Our target was the phosphotriesterase from an unclassified Methylomonas.

Here is the target's sequence: MSIVNIKPWDSKPRTMLRFIKPGDIFVFKLNDEYFGFGRILTKVSLGHVAEIFDSILTSPTVTPELLSSVSRLGTPVVLDTYSLFDKRLEGDWQIVAHDSEFCMDDTDNVYFVYGHPNSWIRVDVFGNKESMADLEAALLPKYSPRGDGEVKEMFEKAI

And here is the minibinder we started from: SSEEIVEELEKLYEKVENGDLPAIIKAEALLYQLLQEKSKEVDEDDEDKKEAIRYGLSMLNFLKESGDVDVGALKRLILFVIHYVVGQ

Backbone model:
């Protein structure tokens, strides 16, 4: 069950960076007509890990019913959240709701890799690191913070 | 001075965006210098600036450790440091 608090879309948002938290629901413009949305899963040293939902919205509004029916687009991603939530920097992303029943344990099996051939490092959402062979590393997403355009590319590839 | 470093970072931004390696190296050094200076000056009660500095140092350290230059992340970091760390 979800949703404790819904916030209206603000034409000039300013999110206080230290208040982005797990369970926050965000919305961003895909183009002039449509919006994407997702959920913050956890904070990491490079920003936040989030899931992007596979639905496209015609307005920047979410409802509990919508959130109970969505599926994830791809796998969780590392977001460069501090650049995304301020129009002075890059994006116009906004927190529009908070899922009060979100459980952090759902992120225990989220892994990323960074490094070079013969030198890959796997990192989890808690910052634990482990050396990883090339073949296994090829199966995991890169620990690479995504900006606005990089998230929008996910929709182009999935849709 | 911080103002001089900011001016230099602003001049470097386009070259960094275009992948110019000397500009990337210089921008990383200047960002490190700014973040270190601001870390020593920040008011203990200014939680927003403390978080901005911590994030900036974490991102900068990762960009140097990862080996491949993530130009997108570096250009975003330049703007972030200018606006949140220096400009506040």
């Amino acid at each position: 069950m979800s949703i404790v608090n819904i916030k209206p879309w603000d034409s000039k948002p300013r999110t206080m960076l230290r208040f982005i938290k797990p369970g926050d629901i965000f919305v961003f413009k895909l183009n002039d007509e449509y919006f994407g949305f997702g959920r913050i899963l956890t904070k990491v040293s490079l920003g936040h890990v989030a899931e992007i939902f596979d639905s496209i919205l015609t307005s920047p509004t979410v409802t509990p019913e919508l959130l109970s029916s969505v599926s994830r687009l791809g796998t969780p991603v590392v977001l460069d959240t501090y650049s995304l939530f301020d129009k002075r920097l890059e994006g116009d992303w906004q927190i529009v709701a908070h899922d009060s029943e979100f459980c952090m344990d759902d992120t225990d099996n989220v892994y990323f890799v960074y490094g070079h051939p013969n030198s890959w490092i796997r990192v989890d959402v808690f910052g634990n690191k482990e050396s990883m062979a090339d073949l296994e590393a090829a199966l995991l997403p890169k620990y690479s913070p995504r900006g606005d355009g990089e998230v929008k590319e996910m929709f182009e590839k999935a849709i | 001075s911080s103002e001089e470093i900011v001016e230099e970072l602003e001049k470097l931004y386009e070259k960094v965006e275009n992948g110019d390696l000397p500009a990337i190296i210089k921008a990383e050094a200047l960002l490190y210098q700014l973040l270190q200076e601001k870390s020593k000056e920040v008011d203990e009660d200014d939680e927003d600036k403390k978080e901005a500095i911590r994030y900036g140092l974490s991102m900068l350290n990762f960009l140097k450790e990862s080996g491949d230059v993530d130009v997108g992340a570096l250009k975003r970091l330049i703007l972030f440091v200018i606006h949140y760390v220096v400009g506040q």

Every structure was a computed model, and whether a change helped or hurt binding was calculated too, never measured.

We began with D48T/L79I. The binder's D48, on its third helix, made a salt bridge with target R18, while its L79, on the fourth helix, only grazed target L89. The variant's predicted grip on the target loosened sharply. It could not be placed reliably, so we had no new contacts to read. Threonine gives up the charge that paired with R18, but either change could have been responsible.

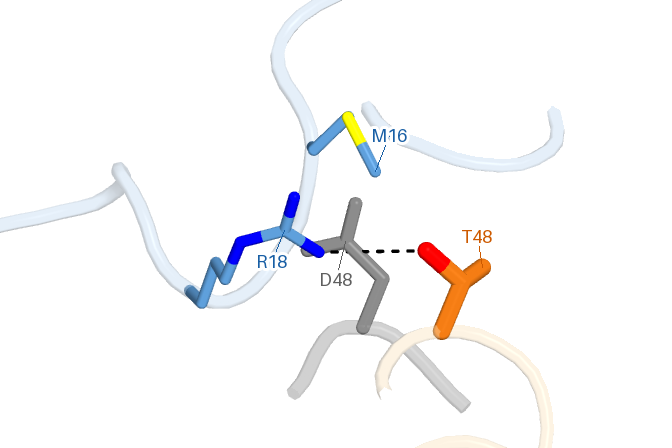
D48T beside target M16 and R18, with the old side chain in gray, the new one in orange and target residues in blue. Here and below, any dashes link polar atoms that lie close in one sampled model; only those that persist from model to model count as bonds in the text.

Next came Y55M/L79F, again on the starting design. The binder's Y55, on the third helix, lay against target L46 and Y82 and hydrogen-bonded to target D80, and L79 had only its glancing contact. Predicted binding strength seemed lower than for the start. Methionine touched target L17, L46, G47 and Y82, and phenylalanine settled against L89. But methionine has no hydroxyl to offer D80, and the added nonpolar contact may not have made up for that.

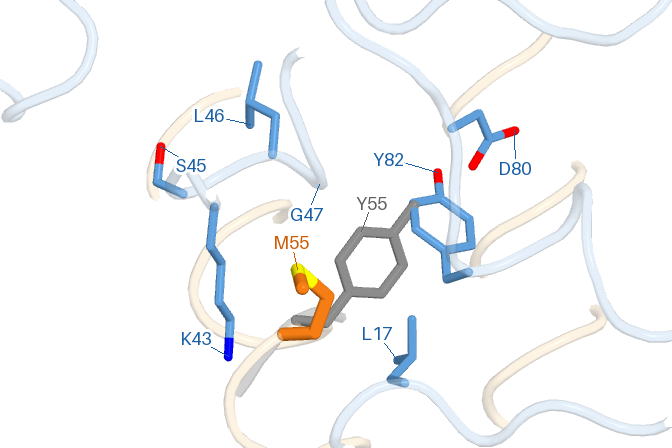
Y55M among target L17, L46, G47, D80 and Y82.

Then we had E51P/E65K, both on the third helix. The binder's E51 formed a salt bridge with target K43 and both touched and hydrogen-bonded to target Y82, while E65 just brushed target Y114. Following these changes, the target was predicted to be bound less well than by the start. Neither new residue held a lasting contact. Proline removed the glutamate's interactions and tends to disturb a helix, which could explain the result, though the charge reversal at 65 may also have counted.

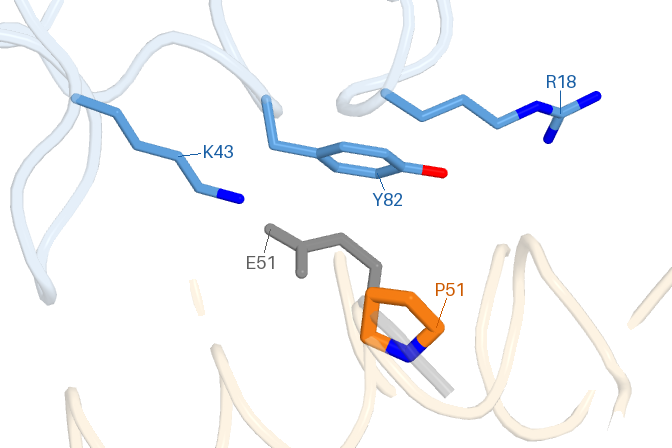
E51P near target R18, K43 and Y82.

Y55M/D70L replaced that tyrosine again, along with an aspartate in the loop between the third and fourth helices. The binder's D70 hydrogen-bonded to target S144 and sat near the like charge of target E150. The pair greatly weakened predicted binding. The binder shifted, leaving methionine against target L17 and G47 and leucine against Y114. Giving up the hydrogen bonds to D80 and S144 probably cost more than relieving the repulsion gained.

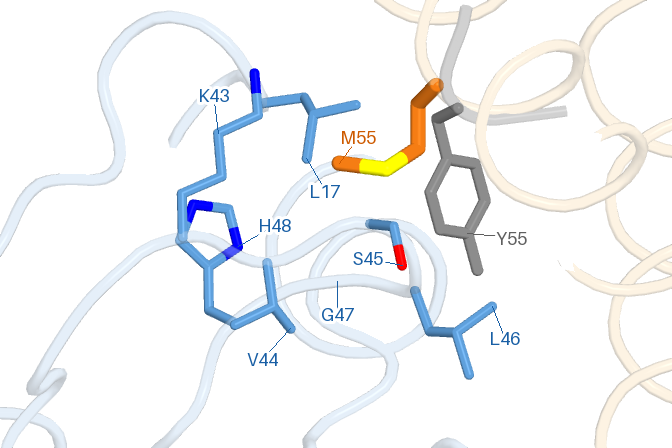
Y55M with target L17 and the stretch from K43 to H48.

Now consider G72N, on the fourth helix, where the binder's glycine had no persistent contact with the target. The modelled grip tightened. Asparagine hydrogen-bonded to target E150, and binder E51 picked up a contact with target R18. A neutral amide can donate a hydrogen bond to a carboxylate without adding negative charge, which likely suited this spot. G72N became the best design so far.

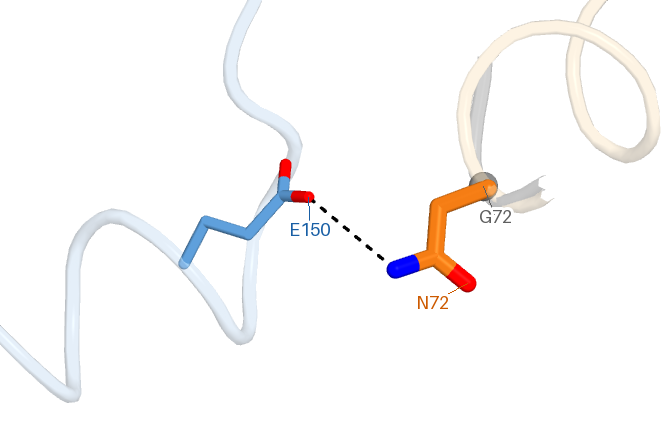
G72N and target E150.

On that background came E65D/N72F. The binder's E65 now rested against target Y114, hydrogen-bonded to it and made a salt bridge with target K129, while N72 had its bond to E150. Computed binding strength seemed far lower than for the best design so far. No dependable bound arrangement emerged. Aspartate may have been too short to reach glutamate's partners, and phenylalanine cannot donate the hydrogen bond, but we could not separate those effects.

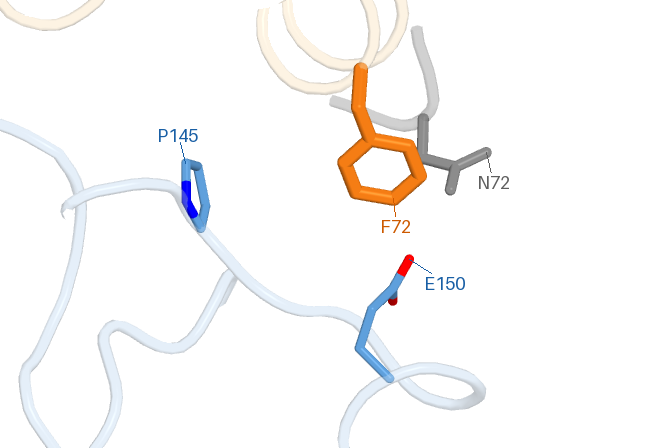
N72F near target P145 and E150.

D48Y changed only the binder aspartate that touched target R18 and paired with its charge. With this change, the target was expected to be bound much more weakly than by the G72N design. The binder moved, and the tyrosine merely skimmed target S45. Binder E47 and E51 lost contact with R18, and E51 lost its hydrogen bond to target Y82. A bulky, neutral ring apparently fitted poorly where a small acid had faced an arginine.

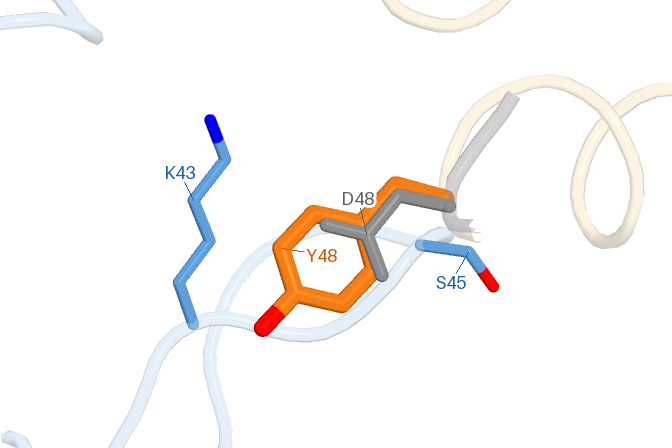
D48Y near target K43 and S45, with the old binder laid onto the new pose.

M59Q/A73L involved both helices. The binder's M59, on the third, lay against target L46 and P145, and A73, on the fourth, scarcely reached P145. Together they strengthened predicted binding. Glutamine hydrogen-bonded to the backbone of target L46, and leucine made firmer contact with P145. Plausibly they divided the work, one satisfying a polar backbone group and the other covering the proline ring. Binder D48 lost its salt bridge with target R18, so that bridge was evidently not indispensable. We carried both changes forward.

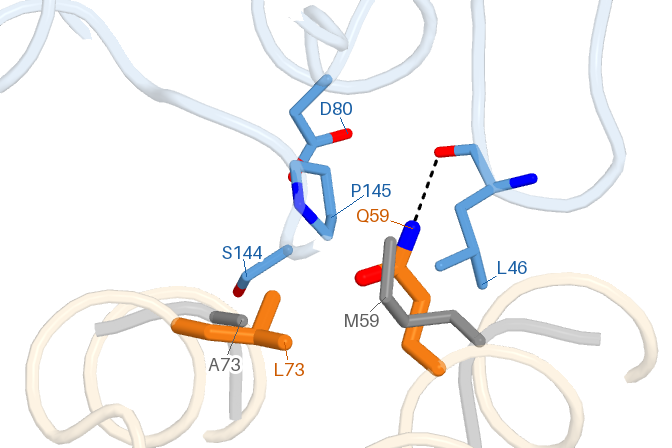
M59Q/A73L with target L46, D80, S144 and P145.

That brought us to R76H, on the fourth helix. The binder's arginine touched target D80 and L89, formed salt bridges with D80 and E150, and hydrogen-bonded to the backbone of P145. The variant's computed grip loosened a great deal. Histidine managed only a hydrogen bond to E150, and binder Q59 lost its bond to target L46. Being shorter and mostly uncharged, histidine probably could neither span this acidic patch nor balance its charge.

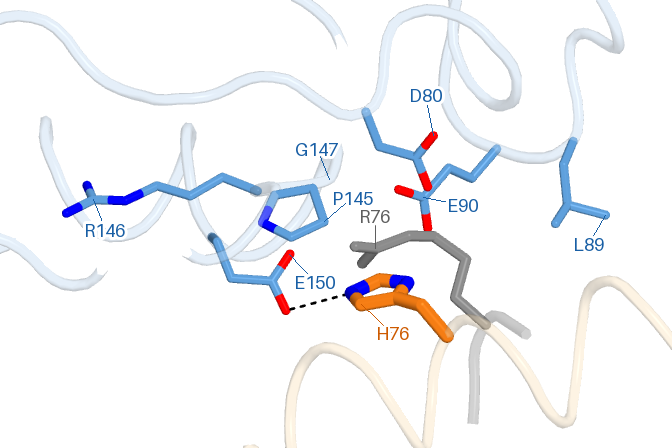
R76H among target D80, L89, E90, P145 and E150.

Further along that helix came L79K/F80L. The binder's L79 sat against target L89, and its F80 against target Y82 and K87. Predicted binding strength seemed higher than for the best design so far. Lysine kept the contact with L89 and added a hydrogen bond to its backbone, while leucine still touched Y82. Elsewhere, binder D48 regained its salt bridge with target R18, and E51 bonded to that arginine's backbone. Lysine's long stem and polar tip may have suited L89, although the gain belonged to the pair. Both changes were kept.

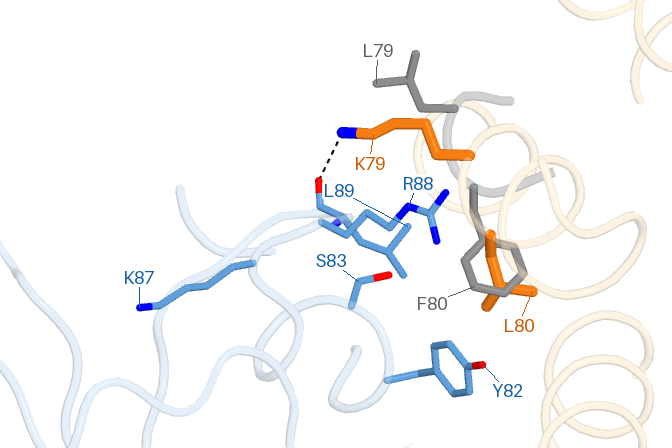
L79K/F80L with target Y82, S83, K87, R88 and L89.

In L60I/L73A, the binder's L60, on the third helix, had no regular partner on the target, whereas L73 covered target P145. After these changes, the target was predicted to be bound less well than by the best design so far. Isoleucine found no partner either, and alanine still touched P145, but binder contacts with target S45, S144 and E90 dropped away. Alanine may have filled the space less fully, or isoleucine may have unsettled the helix. The contacts did not decide it.

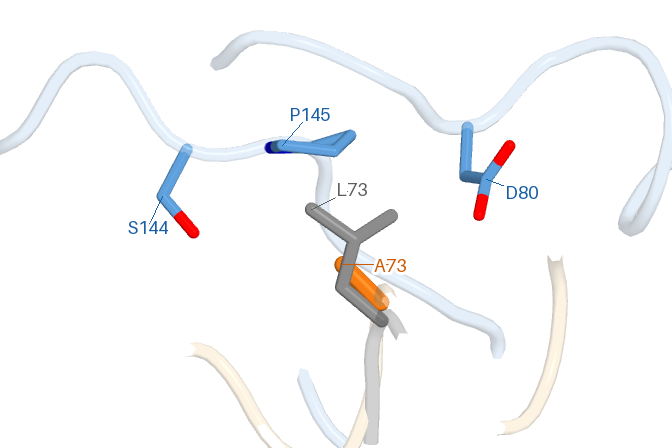
L73A beside target D80, S144 and P145.

Y84D took us to the far end of the fourth helix. The binder's tyrosine nestled among target R14, Y82, D86 and L89 and hydrogen-bonded to D86. The change weakened predicted binding. Aspartate found a hydrogen bond to Y82 and a salt bridge with target K87, while binder K79 lost its bond to the L89 backbone. The new polar contacts apparently could not replace the ring's broad coverage.

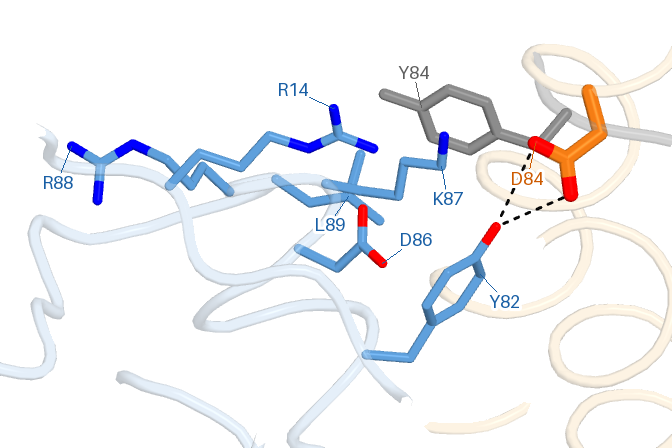
Y84D among target R14, Y82, D86, K87 and L89.

Then came G67R/L73E. The binder's G67, in the loop, hydrogen-bonded through its backbone to target H116, and L73 lay on target P145. The modelled grip loosened markedly. Both contacts survived, so they explained little, although binder E51 let go of target R18. Perhaps the loop needed glycine's flexibility, or perhaps glutamate was unwelcome on a nonpolar ring near the target's acidic patch.

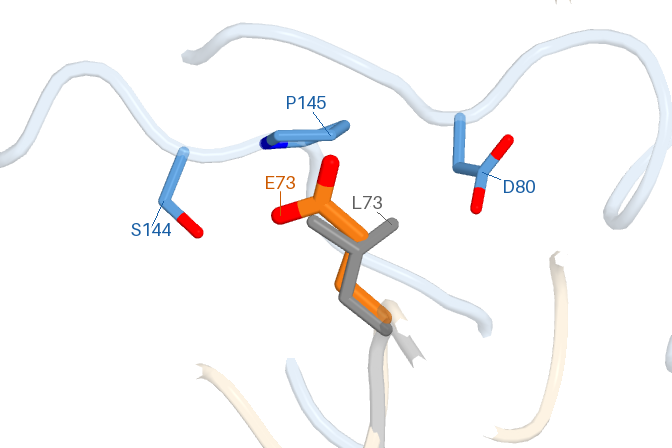
L73E near target D80, S144 and P145.

E51M/Q59S returned to the third helix. By now the binder's E51 touched target L17 and R18, hydrogen-bonded to their backbone and formed a salt bridge with R18. Q59 hydrogen-bonded to target D80 and the L46 backbone. Expected binding strength was far below that of the best design so far. Methionine still touched L17 and R18 but lost the polar interactions, and serine hardly reached L46. Binder K79 also lost hold of target L89. Missing charge at one position and missing length at the other probably both mattered.

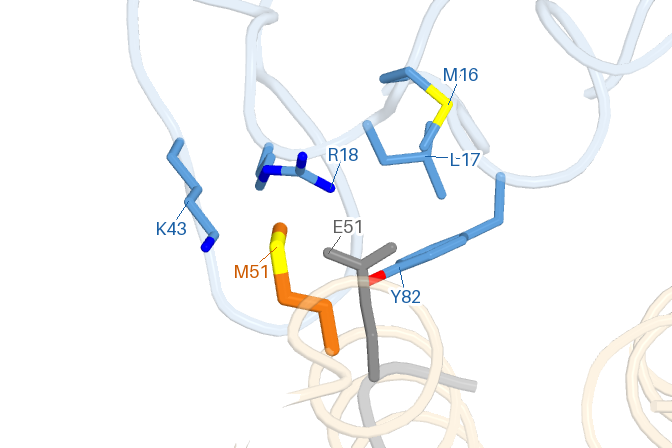
E51M with target M16, L17, R18, K43 and Y82.

Next was Y55K/N72D. The binder's Y55 lay among target L17, L46, G47 and Y82, hydrogen-bonding to D80 and the L46 backbone, and N72 bonded to target E150. Following these changes, the target was predicted to be bound worse than by the best design so far. Lysine retained only the contact with L17, and aspartate put a negative charge beside E150. Lost aromatic coverage and new repulsion were both plausible causes.

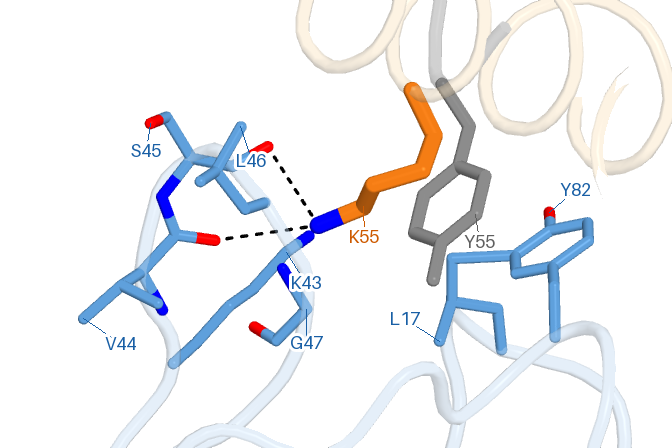
Y55K among target L17, K43, L46, G47 and Y82.

Q59M/L80F restored the starting residues at those positions. The binder's Q59 had its bonds to target L46 and D80, and its L80 touched target Y82. The reversal weakened predicted binding. Methionine lay against target L46 and P145, and phenylalanine against Y82 and L89, while binder E51 traded target R18 for K43. Nonpolar contact seemed a poor exchange for glutamine's hydrogen bonds, though phenylalanine may have shared the blame.

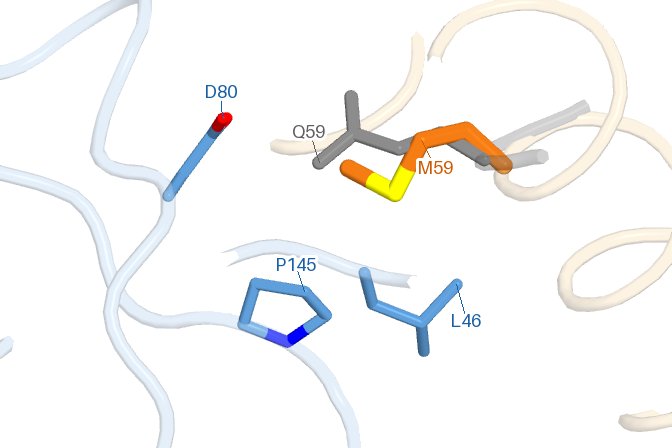
Q59M beside target L46, D80 and P145.

So the best design overall carried M59Q/G72N/A73L/L79K/F80L. It was predicted to bind far better than the start, and its interface was modelled with confidence.

Here is its sequence: SSEEIVEELEKLYEKVENGDLPAIIKAEALLYQLLQEKSKEVDEDDEDKKEAIRYGLSQLNFLKESGDVDVNLLKRLIKLVIHYVVGQ

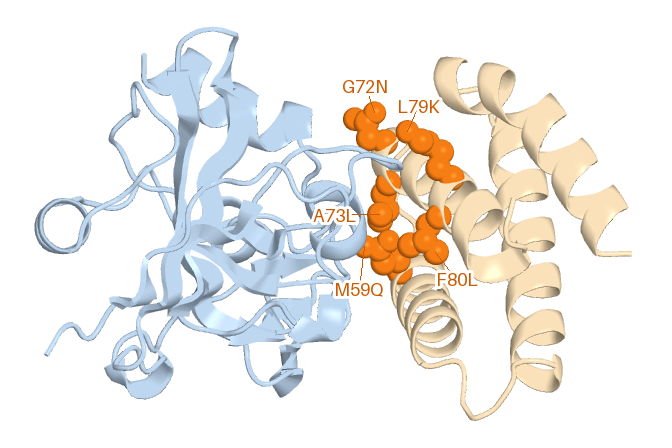
The whole final complex, with the target in pale blue, the binder in pale orange and side chains that differ from the start as orange spheres.

What did this target want? The predictions favored a binder whose third and fourth helices combined nonpolar contact with well-placed polar groups. The clearest evidence came from single changes at binder positions: a long, positive arginine at 76 between target D80 and E150, a neutral hydrogen-bond donor at 72 facing E150, tyrosine at 84 against target Y82, D86 and L89, and a small acid rather than a bulky ring at 48 near target R18.

Paired changes gave less certain guidance. On the binder's third helix, they favored glutamate at 51 for target R18, tyrosine at 55 and glutamine at 59 for target L46 and D80, and glutamate at 65 for target Y114 and K129. On the fourth, they favored leucine at 73 over target P145, lysine at 79 along target L89, and leucine at 80 against target Y82. They also supported keeping the loop's G67 and D70. Binder F62 lay against target L46, Y114 and Y143 but was never varied.

The predictions argued against shortening side chains that had to reach a partner, putting proline in the third helix, adding acids near target E150, and trading hydrogen bonds or salt bridges for nonpolar bulk alone.